Target, a DUF3617 family protein from Hyphomicrobiales: MMRRPLALLVLMAAPTLAQAAGGPLDGNYGNKEGCIYARTGDSSGADDFFLLTKEALTTSVAACEIKKIGKTHGDTTDVTFSCQAEGEDSGGDIAGKVIRTGKDAVKVTMGDGSSYGPYKRCK
Starting antibody Fv, heavy and light chains: VH: QVQLQQPGAELVQPGTSVRLSCKASGYSFTLFELHWVKQRPGQGLEWIGEIIPLIDKTNYNEKFKTKATLTVDKSSSTAYMQLSSLTSEDSAVYYCTRGGRGKRGFTYWGQGTLVTVSA VL: DIQMTQSPASLSASVGETVTITCRASGNINNRLAWYQQKQGKSPQLLVYNANNLADGVPSRFSGSESGTQYSLKINSLQPEDFGSYYCQHYQTFPYTFGSGTKLELK

Folding the sequences together gives this model.
Amino acid sequence: MMRRPLALLVLMAAPTLAQAAGGPLDGNYGNKEGCIYARTGDSSGADDFFLLTKEALTTSVAACEIKKIGKTHGDTTDVTFSCQAEGEDSGGDIAGKVIRTGKDAVKVTMGDGSSYGPYKRCK
Amino acid sequence: QVQLQQPGAELVQPGTSVRLSCKASGYSFTLFELHWVKQRPGQGLEWIGEIIPLIDKTNYNEKFKTKATLTVDKSSSTAYMQLSSLTSEDSAVYYCTRGGRGKRGFTYWGQGTLVTVSA
Amino acid sequence: DIQMTQSPASLSASVGETVTITCRASGNINNRLAWYQQKQGKSPQLLVYNANNLADGVPSRFSGSESGTQYSLKINSLQPEDFGSYYCQHYQTFPYTFGSGTKLELK
């Protein structure tokens, strides 16, 4: 009678969160005014405003929902934005790229010719 | 187009709480601040506070920070304000209103909810 | 907190007249000031933002202006629909505050 021992693999309970593979949207990114807004919910109302979160890209004149986070190729992640300018009822989907330009910095380019950044990660 | 829908009236008893709703439609709910404003009959307007779904932040007028609690339900595009420990001083019309990017005042207003606190 | 001192509290005028309503801020608000119209039983409606910009759909007989911490709403050639209450509001820093209002009545 040969009994093979049953190998029960007990997984360690180490919290191995996968690093933010597949995207640079592991935090908020912005200029001074955008990062103050992200931290406090208040801004000076300055026209030079930029904030990128995993849910949206916002400026002083536009707000774009992130509809889809696509593939990452090297430092570049494809993102689909849905943008609405202030005063408009609707906008369309716009293809964009979130490009990591440093350890904690990104820039964004969009198919409509818009370009943002580079901006650092908000503290 | 942009609409903020509020119930017309709430009749409530002193010492209780009430939760007022503001159903938003016609825009991307998470991208804009919502503000709440109090108006007592025949009196001026008071800013209660704001809620910003995009960043999960609230900011209150200090006068109201123990009276009002602002929340949202993103899945239903609905903002809520709970008023606690109601007194006759809380009898008022309460508006929700949408702020804009870049601090441009309040462009869109709900129709207001008349809260009447009576014994 | 920045207080808004609005005057006059009430104003009687005839159709066709020109009126001016003022608000003074107790501190610097960097033109972060709005004017609202409220008709009885209705919600406020934005007329002017950032001191001197007309909101969409507001007739050109309305105008806003500023000098230092004093802000004015001018209504040229009053129409019957212009009677009601008017409020200023600053939004420079928290808390945002409103003026006490001006009731504009038909003479």
């Amino acid at each position: 009678m040969m009994r093979r021992p049953l190998a029960l693999l007990v997984l360690m309970a180490a919290p191995t969160l996968a690093q933010a593979a597949g995207g640079p949207l592991d935090g908020n990114y912005g200029n001074k005014e955008g990062c103050i807004y992200a931290r406090t919910g208040d801004s000076s109302g300055a026209d030079d405003f930029f904030l990128l979160t995993k849910e949206a890209l916002t400026t002083s004149v536009a707000a774009c929902e992130i509809k889809k986070i696509g593939k990452t190729h090297g430092d570049t992640t494809d993102v689909t934005f849905s943008c609405q300018a202030e005063g408009e009822d609707s906008g369309g989907d716009i293809a964009g790229k979130v490009i990591r330009t440093g350890k904690d910095a990104v820039k964004v380019t969009m198919g409509d010719g818009s370009s943002y950044g580079p901006y650092k990660r908000c503290k | 187009q942009v609409q903020l829908q509020q119930p017309g009236a709430e009749l409530v008893q002193p010492g209780t709480s009430v939760r007022l709703s503001c159903k938003a439609s016609g825009y991307s709910f998470t991208l804009f601040e919502l503000h709440w404003v109090k108006q007592r009959p025949g009196q001026g307007l008071e800013w209660i506070g704001e809620i910003i779904p995009l960043i999960d932040k609230t900011n209150y007028n200090e006068k109201f920070k123990t009276k009002a609690t602002l929340t949202v339900d993103k899945s239903s595009s609905t903002a809520y304000m709970q008023l606690s420990s109601l007194t006759s001083e809380d009898s008022a019309v309460y508006y929700c209103t949408r702020g804009g990017r870049g601090k441009r005042g309040f462009t869109y207003w709900g129709q207001g909810t008349l809260v009447t606190v009576s014994a | 907190d920045i207080q808004m001192t609005q005057s006059p509290a009430s104003l009687s005028a005839s159709v066709g007249e020109t009126v001016t309503i003022t608000c003074r801020a107790s501190g610097n608000i960097n033109n972060r000031l709005a004017w609202y119209q409220q008709k009885q039983g209705k919600s406020p409606q934005l007329l002017v933002y950032n001191a001197n910009n007309l909101a969409d759909g507001v007739p050109s007989r309305f105008s806003g202006s500023e000098s230092g911490t004093q802000y004015s709403l001018k209504i040229n050639s009053l129409q019957p629909e212009d009677f009601g209450s008017y409020y200023c509001q600053h939004y420079q820093t928290f808390p945002y505050t409103f003026g006490s209002g001006t009731k504009l009545e038909l003479k």

Residues are numbered sequentially along each chain. The structures and the binding verdicts alike were computed from models, not measured.

The site on the target combined a short helix containing Tyr37 and Ala38, a loop running from Gly41 to Asp47, and strands carrying Ala56, Thr58, Ala63 and Glu65. It offered greasy patches, exposed backbone and several acidic side chains. In the starting model, heavy-chain Ile52 and Ile55 lay against Tyr37, while heavy-chain Glu33 hydrogen-bonded to it. Heavy-chain Lys74, Arg98 and Lys103 formed salt bridges with target Glu55, Glu86 and Asp42. The light chain contributed less, mainly through Arg32 and Phe94.

## Heavy-chain T30I

This variant carried one substitution in CDR-H1, T30I, and was predicted to bind more tightly than the starting antibody. Thr30 had made only slight contact with target Glu65. Ile30 rested against both Glu55 and Glu65, probably because its larger, greasier side chain could cover the carbon portions of those residues. T30I was carried forward into the parent sequence.

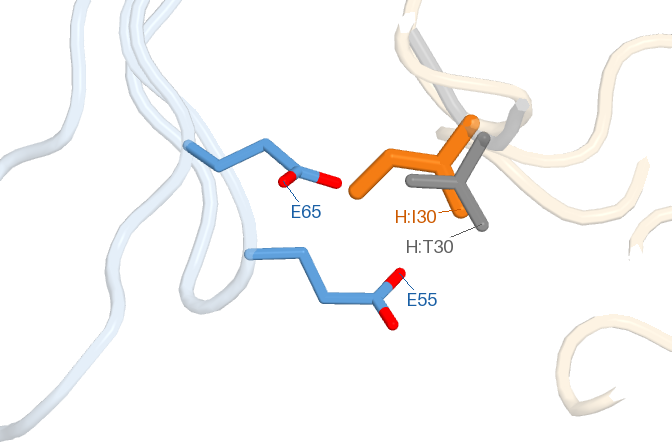
Heavy-chain T30I, with the old side chain in gray, the new one in orange, and target residues Glu55 and Glu65 in blue. Only one of the repeated predictions is pictured each time, with dashes for its possible hydrogen bonds; the description keeps to bonds found in a majority of the models.

## Heavy-chain G26F + S28N

Two CDR-H1 substitutions were made together, G26F and S28N, and the modelled interface deteriorated. Phe26 gained contact with target Gly87 and Asp89, plus a backbone-to-backbone hydrogen bond with Gly87. Asn28 kept Ser28's hydrogen bond to Glu65 but lost its packing there. Elsewhere, heavy-chain Ile55 lost its contact with Tyr37, which may have cost more than the new contacts returned. The pair cannot be separated here, and the parent sequence stayed unchanged.

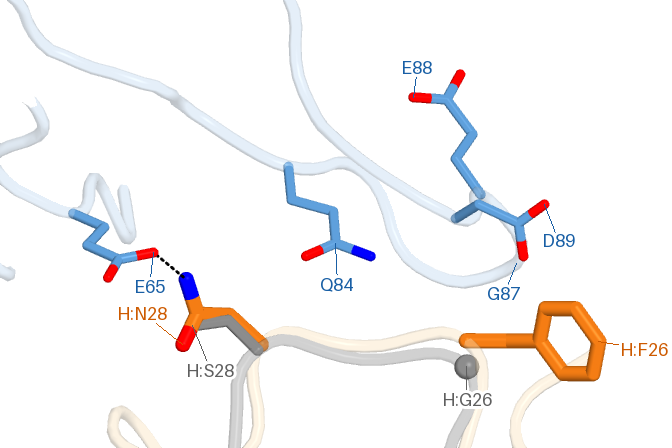
Heavy-chain G26F and S28N, shown with target residues Glu65, Gln84, Gly87, Glu88 and Asp89.

## Heavy-chain R98Y + light-chain Y96S

This variant combined R98Y in CDR-H3 with Y96S in CDR-L3, and the calculation saw essentially no change. Arg98 had formed a salt bridge with target Glu86; Tyr98 instead hydrogen-bonded to the backbone of Gly87. Light-chain Tyr96 had made little contact with Asp42, and Ser96 made none that lasted. Heavy-chain Arg104 picked up a salt bridge with Glu86, which may have compensated for the lost charge pair. The parent sequence was retained.

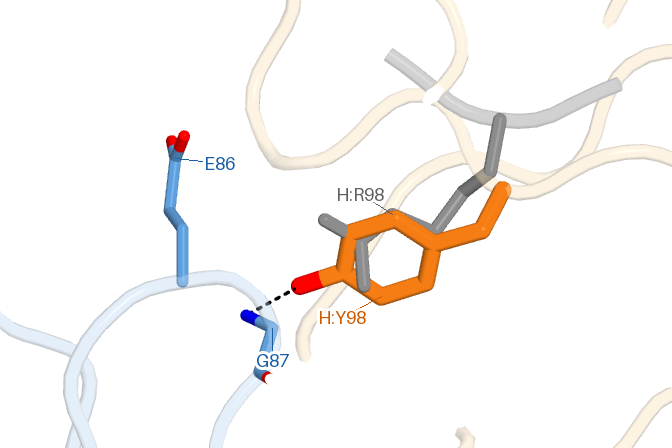
Heavy-chain R98Y beside target residues Glu86 and Gly87.

## Heavy-chain Y108H

Y108H, in CDR-H3, was predicted to be tolerated, leaving affinity about level with the parent sequence. Tyr108 had hydrogen-bonded to target Glu86, a contact His108 did not keep. Meanwhile heavy-chain Arg101 packed against Tyr37 and used its own backbone to hydrogen-bond to Ser43. Those gains may have offset the loss. The substitution was not carried forward.

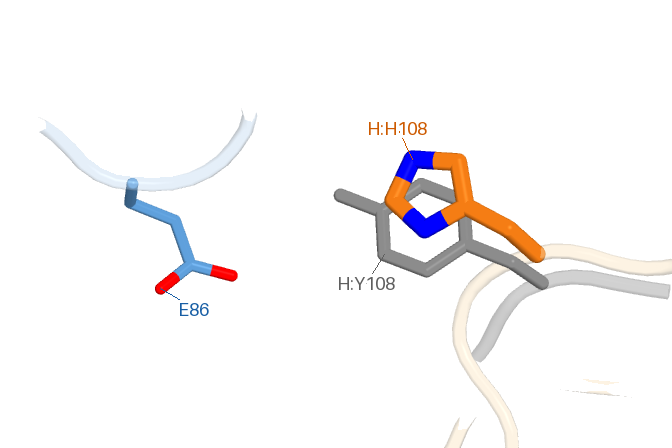
Heavy-chain Y108H near target residue Glu86.

## Heavy-chain E33V + light-chain Q92R

With E33V in CDR-H1 and Q92R in CDR-L3, the variant was predicted to bind more weakly. Glu33 had hydrogen-bonded to the side chain of target Tyr37; Val33 made only slight contact with it. That loss is a plausible reason, since valine's side chain cannot hydrogen-bond. Light-chain residue 92 had no steady target contact before or after, although its new positive charge was not tested alone. The parent sequence stood.

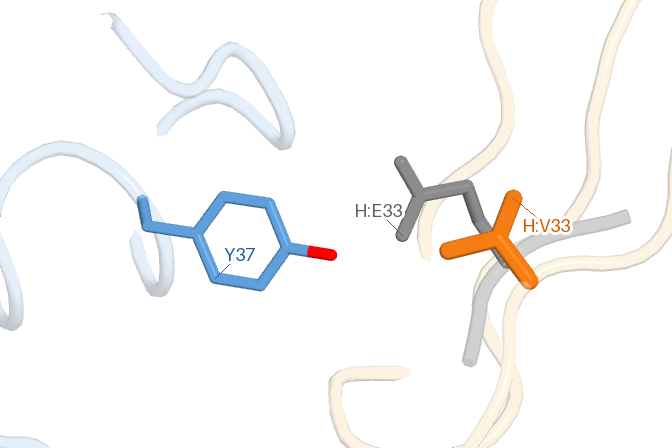
Heavy-chain E33V facing target residue Tyr37.

## Heavy-chain I55W

The single CDR-H2 substitution I55W was strongly disfavored by the calculation. Ile55 had sat against target Tyr37 and Ala38. The model could not place Trp55 with confidence, so its contacts cannot explain the result. Tryptophan's much greater bulk may simply have been hard to accommodate here. Ile55 remained in the parent sequence.

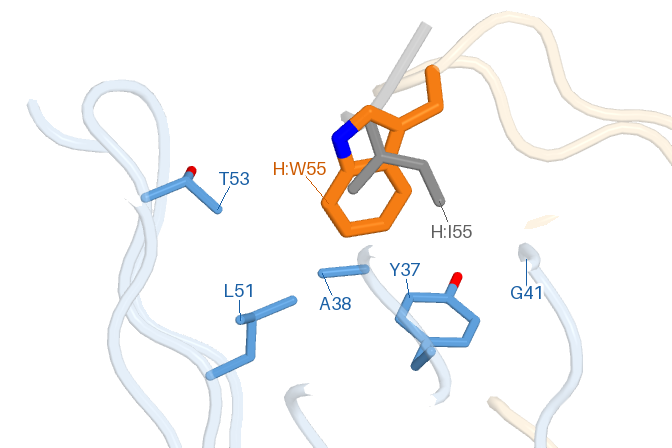
Heavy-chain I55W with target residues Tyr37, Ala38, Gly41, Leu51 and Thr53.

## Heavy-chain I30T + K103P

I30T in CDR-H1 was paired with K103P in CDR-H3, and predicted affinity decreased sharply. Thr30 lost the contacts Ile30 had made with Glu55 and Glu65. Pro103 still touched Gly45, but the salt bridge to Asp42 and the side-chain hydrogen bond to the Ser43 backbone were gone. Proline has neither a charge nor a polar side chain to replace them. I30T alone would merely have restored the starting antibody, so the size of the drop suggests that K103P contributed too. Neither substitution was kept.

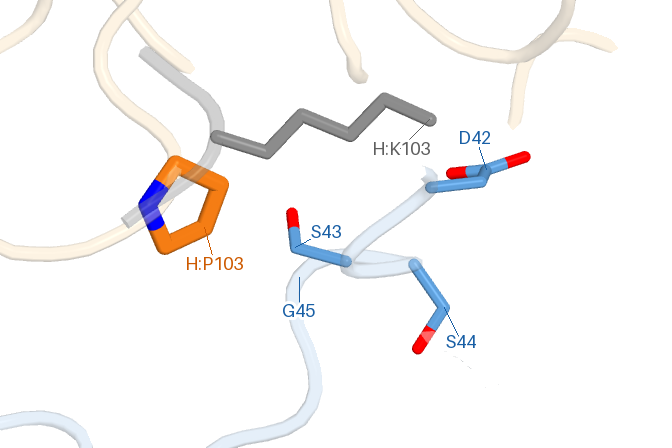
Heavy-chain K103P around target residues Asp42, Ser43, Ser44 and Gly45.

## Light-chain Q92Y

For Q92Y, in CDR-L3, the prediction was again a near tie with the parent sequence. Neither Gln92 nor Tyr92 held a steady contact with the target. Heavy-chain Lys103 lost its salt bridge to Asp42 in this model and moved its hydrogen bond from the Ser43 backbone to that of Gly45, while the backbones of heavy-chain Ser28 and Arg101 gained hydrogen bonds to Gln84 and Ser43. These shifts may have balanced out. The parent sequence kept Gln92.

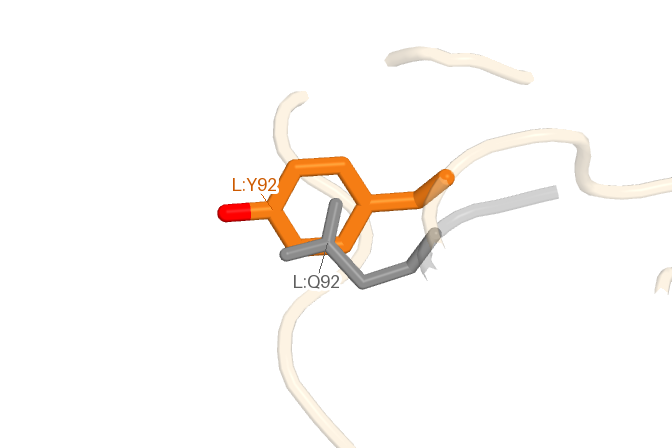
Light-chain Q92Y, with no target residue close enough to be drawn.

## Heavy-chain I55L

I55L returned to the CDR-H2 position where tryptophan had been tried, and the modelled interface improved. Leu55 kept the same two neighbors as Ile55, target Tyr37 and Ala38. Around it, heavy-chain Leu54 gained contact with Glu55, and the Lys57 side chain hydrogen-bonded to the backbone of Arg39. Leucine is as greasy as isoleucine and similar in size, so the benefit may have come from these neighboring contacts. I55L joined T30I in the parent sequence.

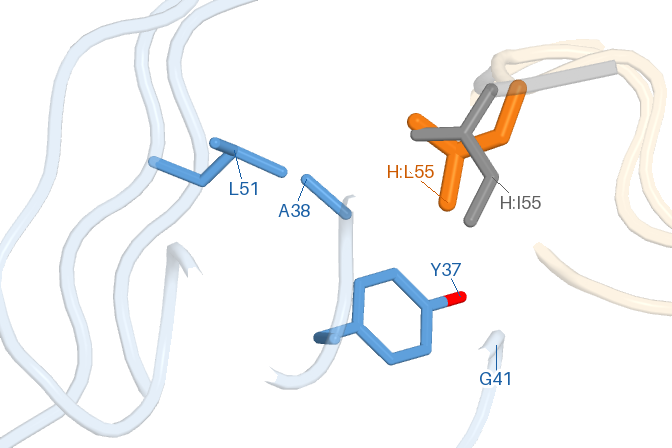
Heavy-chain I55L against target residues Tyr37, Ala38, Gly41 and Leu51.

## Heavy-chain S28G

Removing the side chain at CDR-H1 position 28, through S28G, was predicted to make little difference. Ser28 had hydrogen-bonded to target Glu65 and packed against it; Gly28 had only slight contact with Glu65 and Gln84. The side chain of heavy-chain Arg101 gained a hydrogen bond to the Val61 backbone, which may have helped cover the loss. Ser28 stayed in the parent sequence.

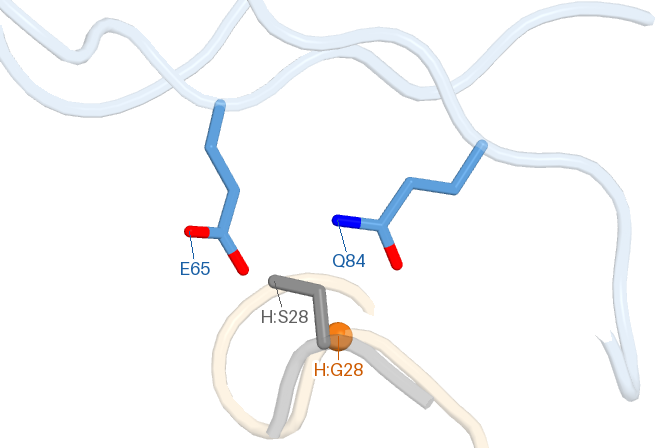
Heavy-chain S28G beside target residues Glu65 and Gln84.

## Heavy-chain K57M

K57M, in CDR-H2, left predicted affinity about where it was. Lys57 had packed on Arg39 and hydrogen-bonded to its backbone; Met57 lay against Thr40 instead. The variant also lost heavy-chain Lys74's salt bridge with Glu55. In exchange, the Arg101 side chain hydrogen-bonded to the backbones of Val61 and Gln84 and packed on Glu86, perhaps enough to even the balance. The substitution was set aside.

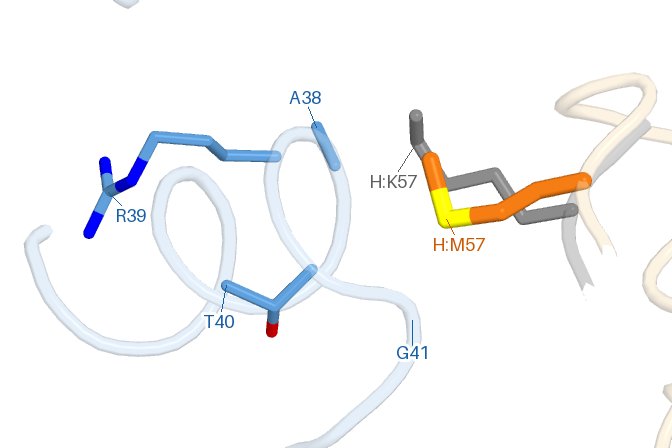
Heavy-chain K57M near target residues Ala38, Arg39, Thr40 and Gly41.

## Heavy-chain L31N

Swapping a greasy CDR-H1 residue for a polar one, L31N, was also predicted to be neutral. Leu31 had packed on target Ala63, Cys64 and Glu65. Asn31 kept contact with Ala63 and added hydrogen bonds to Thr58 and to the Cys64 backbone. Light-chain Arg32 lost its contacts with Gly45. New polar contacts may have paid for lost greasy ones, and Leu31 remained in the parent sequence.

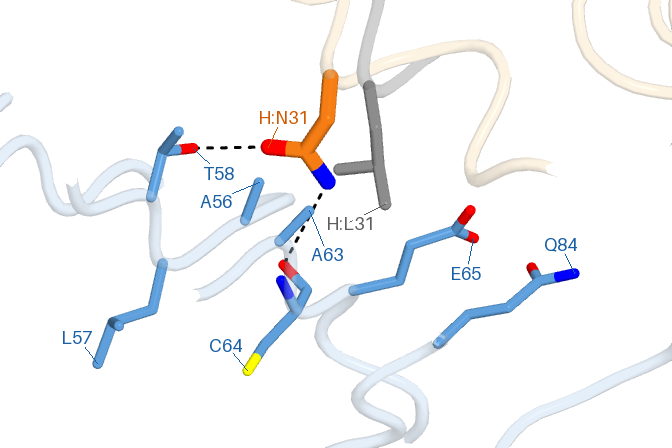
Heavy-chain L31N among target residues Ala56, Leu57, Thr58, Ala63, Cys64, Glu65 and Gln84.

## Light-chain F94H

The calculation rated F94H, in CDR-L3, about equal to the parent sequence. Both Phe94 and His94 packed against target Asp42. Since both are flat aromatic side chains, histidine may have filled much the same role. Heavy-chain contacts shifted as well, with Arg101 gaining hydrogen bonds to the Val61 and Gln84 backbones but losing its contact with Ser60. Phe94 was retained.

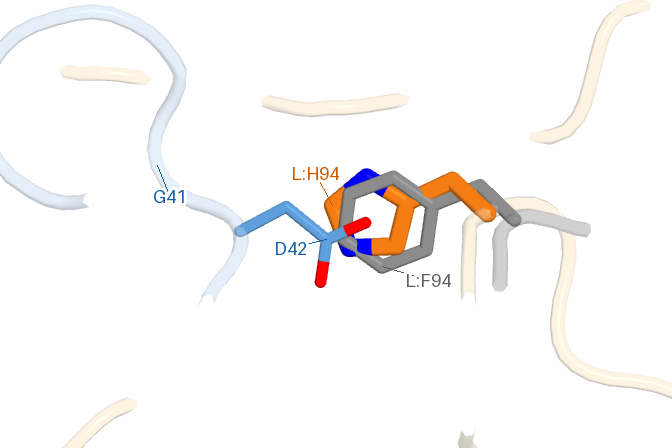
Light-chain F94H with target residues Gly41 and Asp42.

## Heavy-chain I52V + G102K

I52V in CDR-H2 and G102K in CDR-H3 were introduced together, and the pair was predicted to be advantageous. Val52 held the same contacts as Ile52, on target Tyr37 and Gly41. Gly102 had made only slight contact with Gly45, whereas Lys102 formed a salt bridge with Asp47 and hydrogen-bonded to the Ser60 backbone. The new charge pairing is a likely contributor, though neither substitution was tested alone. Both entered the parent sequence.

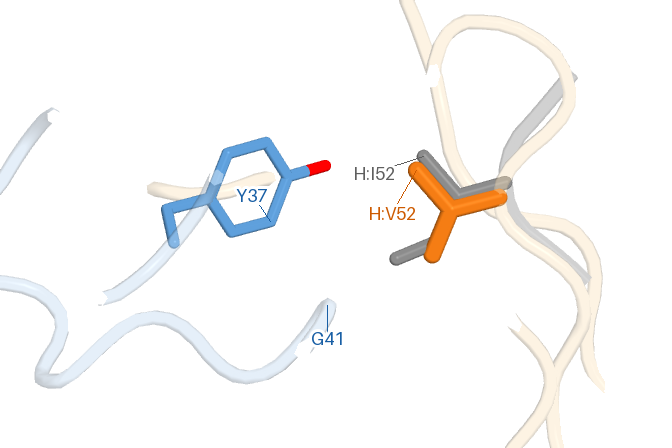
Heavy-chain I52V with target residues Tyr37 and Gly41.

## Heavy-chain I30T + L54I

I30T in CDR-H1 came with L54I in CDR-H2, and the combination was predicted to be severely damaging. Thr30 kept only slight contact with Glu65, losing Ile30's packing on Glu55. Ile54 still lay against Ala56 but also lost contact with Glu55. Reduced cover over Glu55 may be part of the reason, but the two effects cannot be separated. The parent sequence was unchanged.

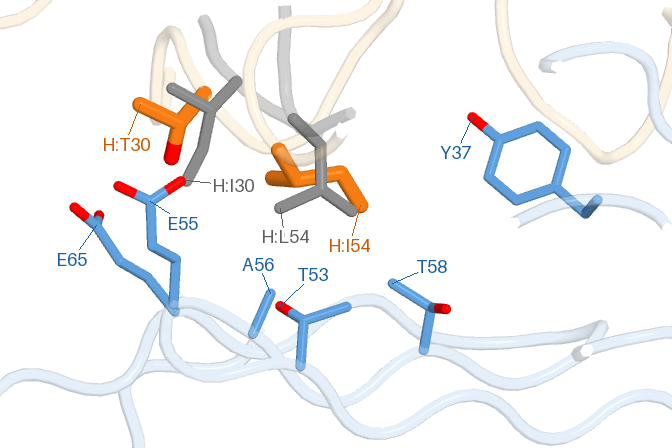
Heavy-chain L54I and I30T with target residues Tyr37, Thr53, Glu55, Ala56, Thr58 and Glu65.

## The final design and what the site wants

The best design carried heavy-chain T30I, I52V, I55L and G102K, and was predicted to bind far more tightly than the starting antibody.

Final antibody Fv, heavy and light chains: VH: QVQLQQPGAELVQPGTSVRLSCKASGYSFILFELHWVKQRPGQGLEWIGEIVPLLDKTNYNEKFKTKATLTVDKSSSTAYMQLSSLTSEDSAVYYCTRGGRKKRGFTYWGQGTLVTVSA VL: DIQMTQSPASLSASVGETVTITCRASGNINNRLAWYQQKQGKSPQLLVYNANNLADGVPSRFSGSESGTQYSLKINSLQPEDFGSYYCQHYQTFPYTFGSGTKLELK

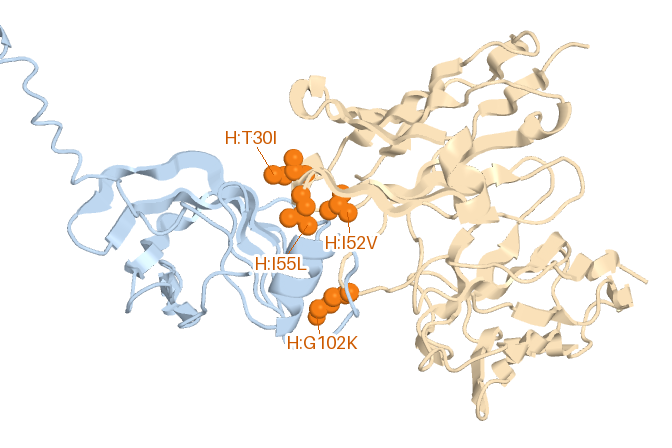
The whole final complex, with the target in pale blue, the binder in pale orange, and side chains that differ from the start as orange spheres.

The predictions favor a compact, greasy CDR-H2 surface over target Tyr37 and Ala38. Leucine at heavy-chain position 55 did best, isoleucine was acceptable, and tryptophan is one to avoid. Valine at position 52 kept the contacts isoleucine had made.

Isoleucine at heavy-chain position 30 suits the patch beside Glu55 and Glu65. Adding it helped on its own, and both variants that returned it to threonine fell sharply, though each carried a second substitution. Leu54 is worth keeping on present evidence, but its own share remains unknown.

The acidic loop favors positive charge. Lys103 reaches Asp42, and proline there is best avoided, with the caveat that it was tried only alongside I30T. Lys102 reaches Asp47, but its benefit was never separated from that of I52V. Glu33 appears useful as a hydrogen-bonding partner for Tyr37, though its replacement by valine was tested only with Q92R.

Other positions look more forgiving. Heavy-chain Ser28, Leu31, Lys57 and Tyr108 each accepted the single substitution tried, as did light-chain Gln92 and Phe94. A lost contact there did not necessarily lower predicted affinity, so one contact should not be read as proof of importance.